# Reading the interface of a minibinder for a type II haloacid dehalogenase

The starting design is a 65-residue minibinder with three helices, set against the type II haloacid dehalogenase of Sulfobacillus harzensis. Its first two helices lie along a helix near the target's N-terminus, while the following loop and the start of helix 3 reach into neighbouring target loops.

Target sequence: MNMSVSEAAMDRLMGAWNRPVPFPDAKPALQKLKGFSRVILSNGDEAMLSEGVAHSGLSPWLEDVLSVEPARHYKPHPQAYRQVLARYGVPRGEVWFVSSNGWDAAGASSFGFRSIWVNRRSQVRERLVAEPRKEVSNLVEAAEVIRAGV

Starting binder: MTATERVRATFRRALLVLMRRYGLSEEDAAEIIEYGARHDPDFPIYLAWLLRDKGGDLSPILDLR

The two are predicted to dock like this:
Amino acid sequence: MNMSVSEAAMDRLMGAWNRPVPFPDAKPALQKLKGFSRVILSNGDEAMLSEGVAHSGLSPWLEDVLSVEPARHYKPHPQAYRQVLARYGVPRGEVWFVSSNGWDAAGASSFGFRSIWVNRRSQVRERLVAEPRKEVSNLVEAAEVIRAGV
Amino acid sequence: MTATERVRATFRRALLVLMRRYGLSEEDAAEIIEYGARHDPDFPIYLAWLLRDKGGDLSPILDLR
């Protein structure tokens, strides 16, 4: 019998991606970083990101949501990260970058951002071109690192 | 091809690999991908990397539920 994927399963997955549920530490972390420019940089397109962020309830705590779409390059390509510099006009060494994805944290670190890897599941660190500046277990810990400046 | 179309294709391929290679039911496979998709807007890129650059080795995501 041919294995196939039902349309219902596909609609379920696309719906989940378009309607994210933030981890419980996301809002407290953003609140702890009041005073910083708090921005999302994602490989999703602009329409998807707009809907997802609105659904998440995090919009009041974010200054911007940036898609890589205008850069025509996905993370971890340097052109994707360069958008942050173009938008905010800051040196790359003054940008803190937080990601739960090791490839993203490494790409940001290689680009010159102060990268923090959020390792929620105690995963073994993959062989990386550039080490993240810090490894933490949740977003509140990431916010604490950023506020301490270390 | 739009970013959404690429994501849909990636999810479909990941579901098939989980079902065929790992013997999961559609429901169990969907639960795994749904968890990742719900909590990480860049999860489809990670899946695409596993599928393309790691030979379809989805063992790193089997515990997402």
């Amino acid at each position: 019998m041919n294995m196939s994927v039902s349309e219902a399963a596909m609609d379920r997955l696309m719906g989940a991606w378009n309607r994210p549920v933030p981890f419980p530490d996301a809002k407290p972390a953003l609140q702890k970083l009041k005073g910083f420019s708090r921005v999302i940089l994602s490989n999703g397109d602009e329409a998807m990101l707009s809907e997802g962020v609105a659904h998440s309830g995090l919009s009041p705590w974010l200054e911007d949501v940036l898609s890589v779409e205008p850069a025509r390059h996905y993370k971890p390509h340097p052109q994707a990260y360069r958008q942050v510099l173009a938008r905010y006009g800051v040196p790359r060494g003054e940008v803190w970058f937080v990601s739960s994805n090791g490839w993203d944290a490494a790409g940001a670190s290689s680009f010159g951002f102060r990268s923090i890897w959020v390792n929620r599941r105690s995963q073994v660190r993959e062989r990386l071109v550039a080490e993240p500046r810090k490894e933490v277990s949740n977003l509140v810990e990431a916010a604490e690192v950023i506020r301490a400046g270390v | 091809m739009t970013a959404t179309e690429r994501v849909r294709a990636t999810f479909r391929r990941a579901l098939l690999v989980l079902m065929r290679r790992y013997g999961l039911s559609e429901e169990d496979a969907a639960e795994i991908i749904e968890y990742g998709a719900r909590h990480d807007p860049d999860f489809p890129i990670y899946l695409a990397w596993l599928l393309r650059d790691k030979g379809g080795d989805l063992s790193p995501i089997l515990d997402l539920r």

Binder V7, F11, L15, I33 and A37 cover a hydrophobic strip formed by target V5, L13, M14 and W17. Along its edges, binder R8 pairs with target D11, and binder E27 and E34 with target R12. Farther on, binder R38 and H39 hydrogen-bond to the backbone of target V21, and binder D40 and D42 make polar contacts around target S42, K75 and N101.

All structures here are generated by modelling, and the effects on binding are predictions from assessing those interfaces, with nothing measured. Each design is made from the best one so far, the baseline, and compared with it.

## The N-terminal strip and the central loop

The first design changes L to F at position 15 and E to Y at position 26, and is predicted to improve binding greatly. On helix 1, F15 meets target V5 and L13, as the leucine does. On helix 2, Y26 keeps the glutamate's hydrogen bonding to target S6 and its contact with target A9. Elsewhere, binder R12 gains a hydrogen bond to the backbone of target V5, and the backbone of binder D63 bonds to target R121. The rings plausibly cover this largely nonpolar surface more fully, though their contributions cannot be separated. Both enter the baseline.

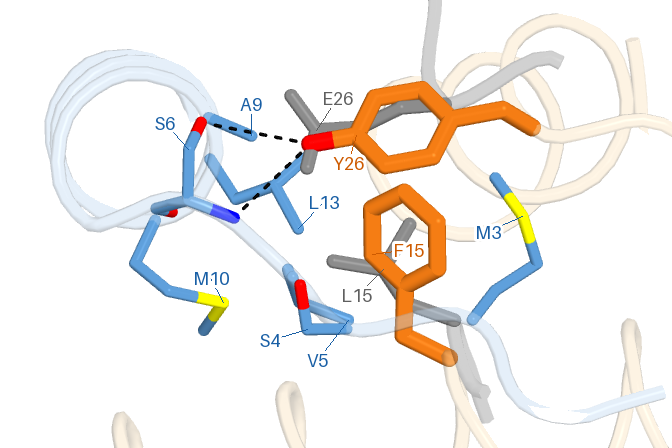
L to F at position 15 and E to Y at position 26 beside target V5, S6, A9 and L13, with old side chains gray, new ones orange and target residues blue. Dashes in these pictures mark polar contacts in a single prediction; the text counts only contacts that most of the models share.

Changing P to L at position 41 is predicted to impair binding severely. The proline, in the central loop between helices 2 and 3, only grazes target W17, S42, G44 and L49. With leucine, the binder cannot be placed reliably, so there are no new contacts to explain the loss. The baseline stands.

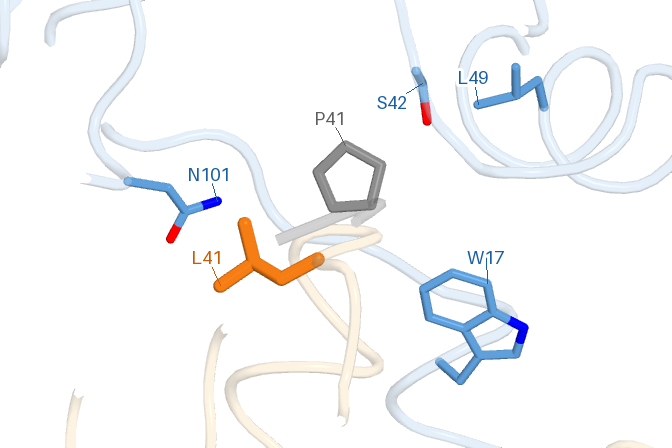
P to L at position 41, overlaid on the baseline pose near target W17, S42, L49 and N101.

E to Q at position 34, together with Y to F at position 46, is predicted to diminish binding sharply. E34 on helix 2 forms a salt bridge with target R12, and Y46 on helix 3 rests against target W103. The substitutions remove a charge and a hydroxyl, respectively. Losing the salt bridge is a reasonable suspect, but no dependable complex emerges and either change could be responsible. Neither is kept.

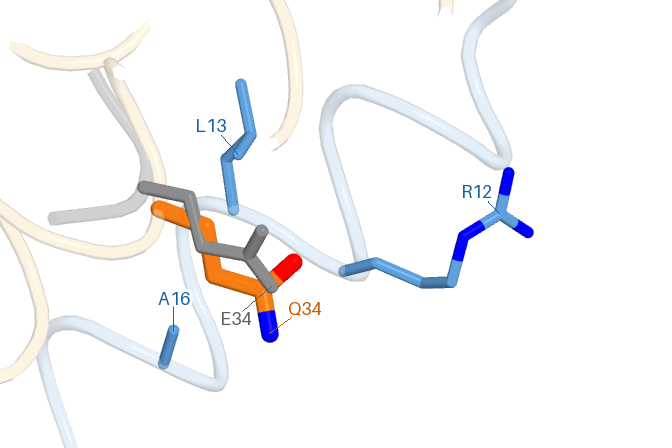
E to Q at position 34 beside target R12, L13 and A16.

The next design takes F back to L at position 15 and changes D to P at position 63, which is predicted to impair binding greatly. L15 touches target V5 but loses the ring's contact with target L13, and binder Y26 stops hydrogen-bonding to target S6. In the binder's tail, P63 gives up the aspartate's salt bridge and backbone hydrogen bond to target R121. Gains elsewhere, including a backbone hydrogen bond from binder P41 to target W17, apparently do not offset losses at these separate sites. F15 and D63 stay.

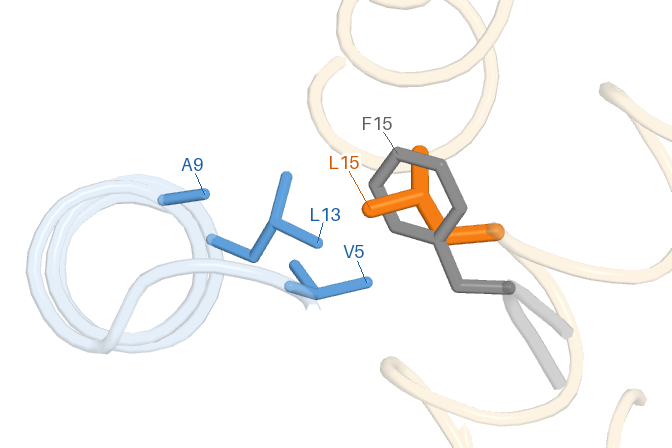
F to L at position 15 near target V5, A9 and L13.

Pairing H to Y at position 39 with D to Y at position 63 is predicted to diminish binding by a wide margin. At the end of helix 2, Y39 lies against target V21, P22 and F23 but lacks the histidine's hydrogen bond to the V21 backbone. Y63 touches target R121 without the aspartate's salt bridge or hydrogen bond. Both positions trade specific polar interactions for bulk, which probably accounts for the result, and the pair is dropped.

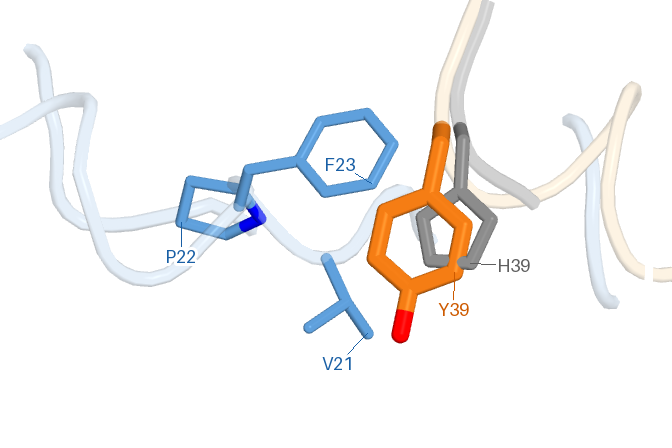
H to Y at position 39 alongside target V21, P22 and F23.

A design with T to V at position 4 and D to F at position 40 is predicted to impair binding heavily. In the baseline, T4 on helix 1 only brushes target M14 and M48, whereas D40 in the central loop hydrogen-bonds to target N101. A phenylalanine side chain cannot make such a bond, so position 40 is the likelier cause. That remains a guess, since the changes come together and the modelled placement is uncertain. Both are discarded.

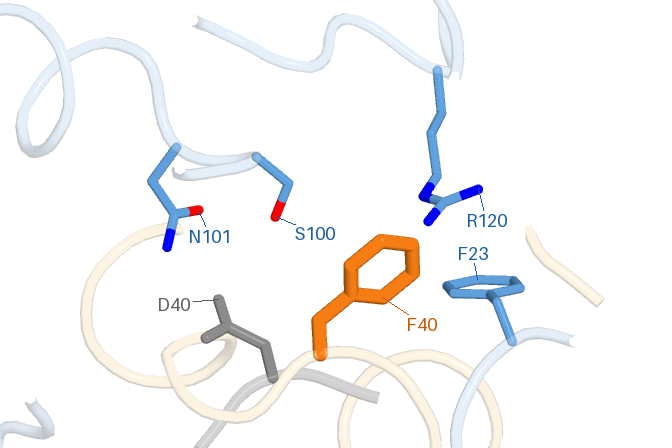
D to F at position 40 among target F23, S100, N101 and R120.

## Along the target helix and around W17

On its own, F to S at position 15 is predicted to diminish binding drastically. The phenylalanine spans target V5 and L13, and a small, polar serine would presumably leave them uncovered, although the variant gives no trustworthy arrangement to inspect. This single substitution supports the value of a substantial hydrophobic side chain here, and F15 remains.

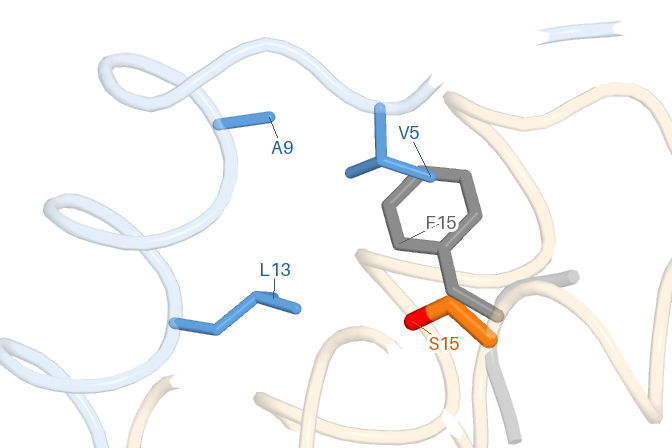
F to S at position 15, superimposed on the baseline pose by target V5, A9 and L13.

Combining A to M at position 3 with A to V at position 37 is predicted to impair binding greatly. At the start of helix 1, the alanine scarcely reaches target D45 and M48, while methionine extends to target W17, N43 and Y74. On helix 2, V37 keeps the alanine's partners, target A16 and W17. Some contacts appear elsewhere, but binder F11 loses target W17, binder R38 loses target A16, and binder R12 loses its bond to target V5. The added bulk may displace well-seated neighbours. Neither substitution is carried forward.

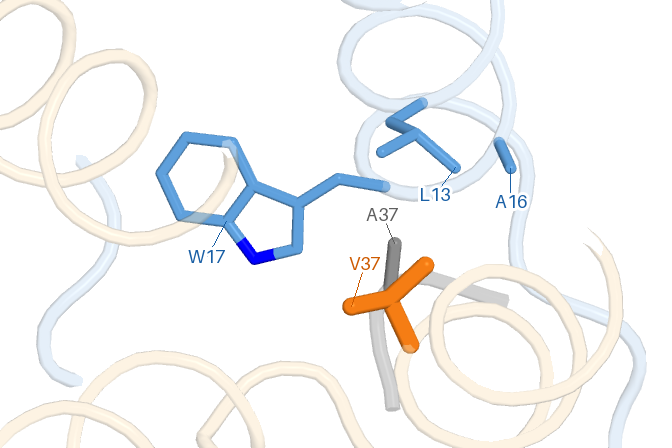
A to V at position 37 facing target L13, A16 and W17.

R to Y at position 8 is predicted to diminish binding steeply. This helix 1 arginine lies across target M10 and M14, forms salt bridges with target E7 and D11, and hydrogen-bonds to the E7 backbone. Tyrosine preserves only the methionine contacts. Binder R12 also loses its salt bridge to target E7, and binder Y26 its bond to the backbone of target S6. This acidic edge seems to need a positive charge as well as nonpolar cover, and R8 is retained.

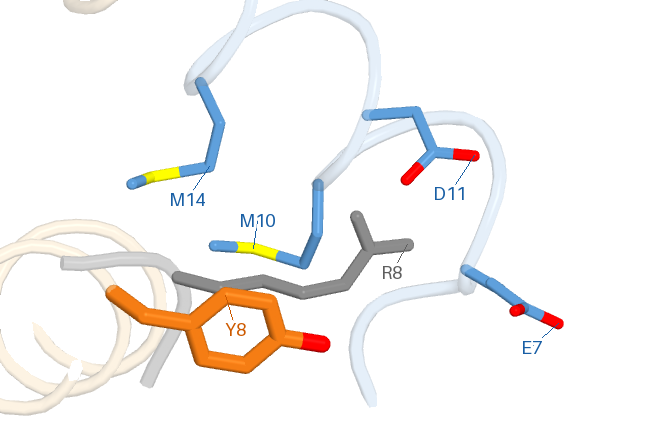
R to Y at position 8 with target E7, M10, D11 and M14.

When P to L at position 41 comes with I to F at position 45, the pair is predicted to boost binding. Where proline makes only glancing contact, L41 reaches target I40 and L49, and its backbone hydrogen-bonds to target W17. On helix 3, F45 keeps the isoleucine's contacts with target N43 and Y74 and adds target W17 and G44.

Since L41 alone is predicted to impair binding severely on the same baseline, F45 makes the difference in that setting, perhaps by bracing target W17 so the loop can seat. F45 is not tried alone, so whether the leucine adds anything is unresolved. Both join the baseline.

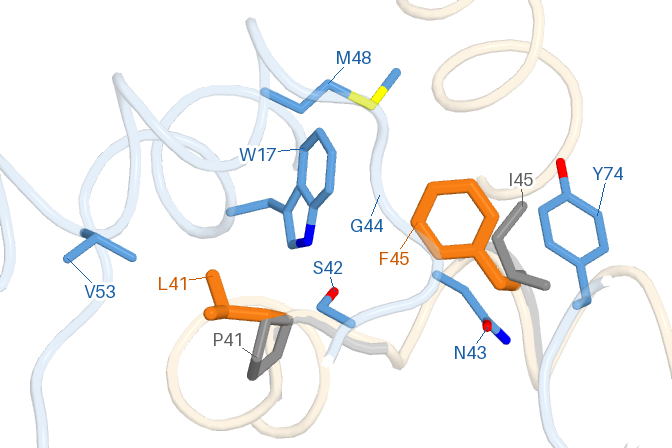
P to L at position 41 and I to F at position 45 near target W17, N43, G44, M48 and Y74.

Substituting E to Y at position 34 is predicted to impair binding very substantially. The tyrosine settles against target L13 and A16, abandoning the glutamate's salt bridge with target R12. Farther away, binder L16 parts from target V5 and binder Y26 loses its hydrogen bonding to target S6. Both designs that remove this charge fare poorly, suggesting that it helps align the binder along the target helix. E34 stays.

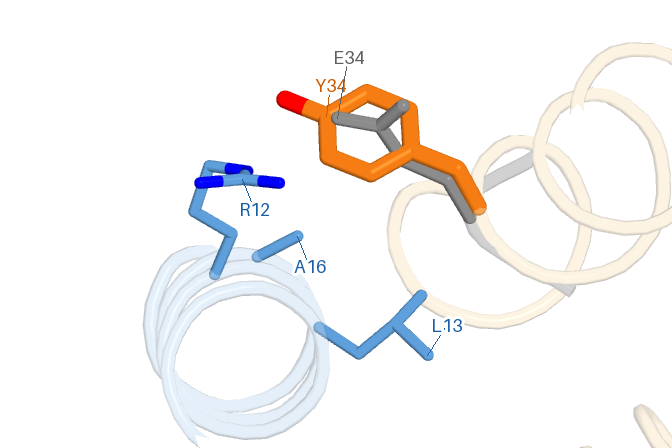
E to Y at position 34 next to target R12, L13 and A16.

P to L at position 44 is predicted to diminish binding greatly. Either residue touches target W17 from the start of helix 3, but with leucine, binder L41 loses its hydrogen bond to that tryptophan and binder F45 no longer contacts it. Proline suits the first turn of a helix, and its compact, rigid ring probably keeps these neighbours in position. The baseline keeps P44.

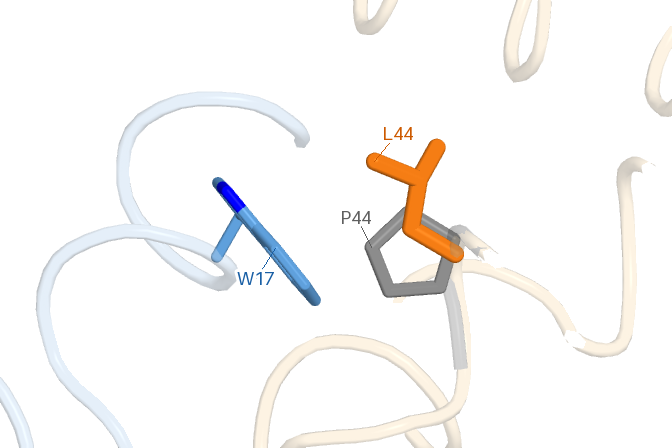
P to L at position 44 against target W17.

## The binder's tail and the face of helix 1

L to M at position 64 is predicted to leave binding essentially unchanged. Both side chains lie against target R121, and a new hydrogen bond from the backbone of binder P60 to that arginine brings no evident benefit. This tail position appears to tolerate a similarly sized hydrophobic residue. L64 remains in the baseline.

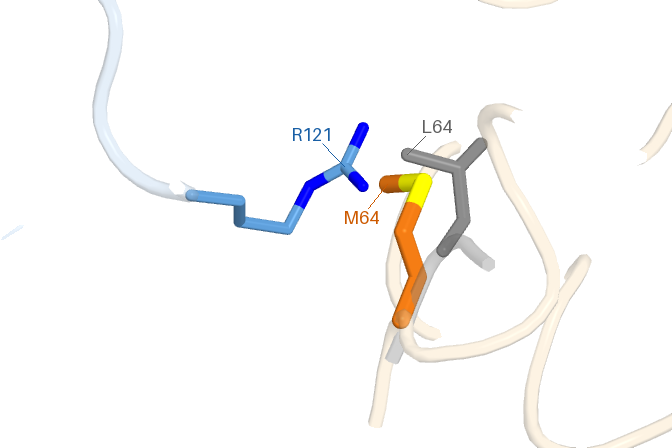
L to M at position 64 beside target R121.

Together, V to L at position 7 and I to L at position 33 are predicted to impair binding. L7 on helix 1 adds target M48 to the valine's partners, target M14 and W17, while L33 on helix 2 still meets target L13. However, binder F11 loses target W17, and binder Y26 loses its bond to the backbone of target S6. Even conservative changes of shape may disturb this closely fitted surface, though neither can be singled out. Both are set aside.

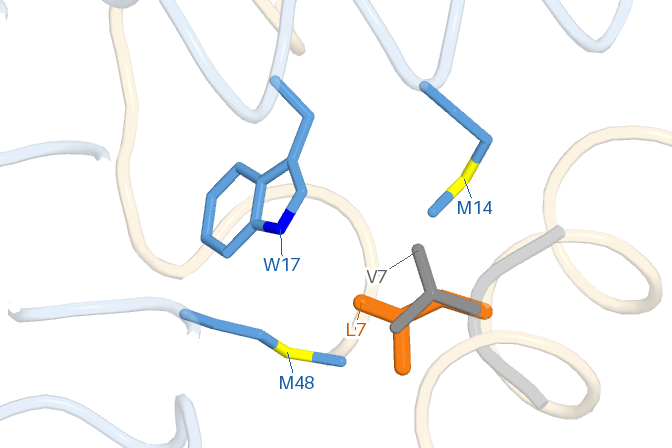
V to L at position 7 near target M14, W17 and M48.

Changing A to Q at position 3 is predicted to improve binding. In this baseline, the alanine contacts only target M48. Glutamine lies along target G44 and D45 and hydrogen-bonds to target Y74 and the backbones of target N43 and D45. Binder R6 also gains a hydrogen bond to target Y74. An amide that both donates and accepts seems well matched to this loop. The earlier methionine offers reach without that chemistry, although its accompanying substitution clouds the comparison. Q3 is carried forward.

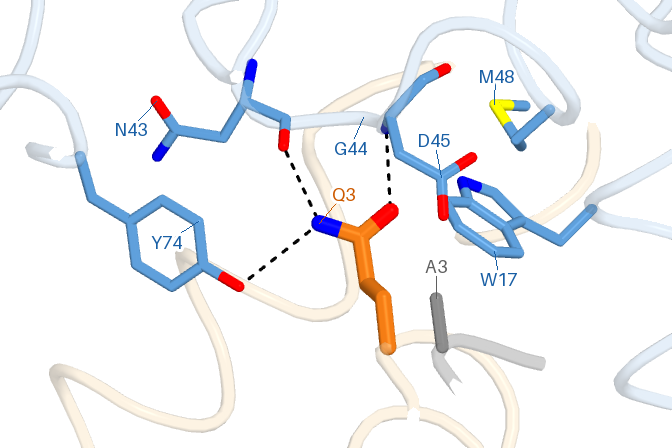
A to Q at position 3 among target N43, G44, D45, M48 and Y74.

L to R at position 16 is predicted to diminish binding. The helix 1 leucine touches target V5, whereas arginine finds no lasting partner. Binder Y26 also loses target A9 and its bond to the backbone of target S6, and binder E27 loses its salt bridge with target R12. A charged side chain probably suits the valine poorly and loosens this end of the interface. L16 is kept.

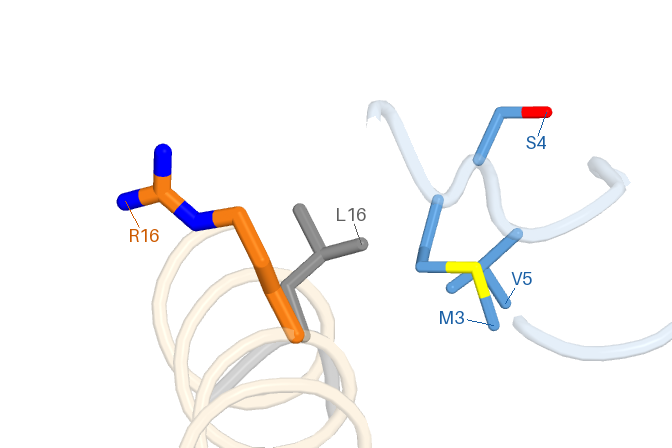
L to R at position 16 by target M3, S4 and V5.

## The interface as a whole

The best design overall carries Q3, F15, Y26, L41 and F45, a combination predicted to improve binding greatly over the start. Its interface is modelled with confidence.

Final binder: MTQTERVRATFRRAFLVLMRRYGLSYEDAAEIIEYGARHDLDFPFYLAWLLRDKGGDLSPILDLR

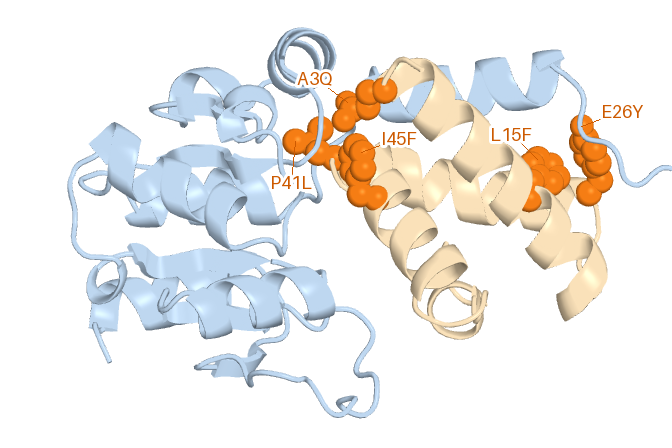
The whole final complex, with the target pale blue, the binder pale orange and the side chains that differ from the start as orange spheres.

The predictions favor close hydrophobic cover of the strip from target V5 to W17. Binder F15, L16 and Y26 serve the V5 end, with the tyrosine also hydrogen-bonding to target S6. Binder V7, F11, I33 and a small A37 cover the rest. Around target W17, the favored arrangement keeps binder P44 and includes leucine at position 41 only alongside the aromatic F45.

Around this core, the predictions favor matched polar side chains: glutamine at binder position 3 for the target's N43 to D45 loop, arginine at 8 for target E7 and D11, and glutamate at 34 near target R12. Binder H39, D40 and D63 also look worth keeping for target V21, N101 and R121, respectively, though that evidence comes from paired substitutions.

They argue against trading those salt bridges and hydrogen bonds for aromatic bulk, putting polar or charged residues at binder positions 15 and 16, and enlarging side chains near target W17 at the expense of their neighbours' contacts.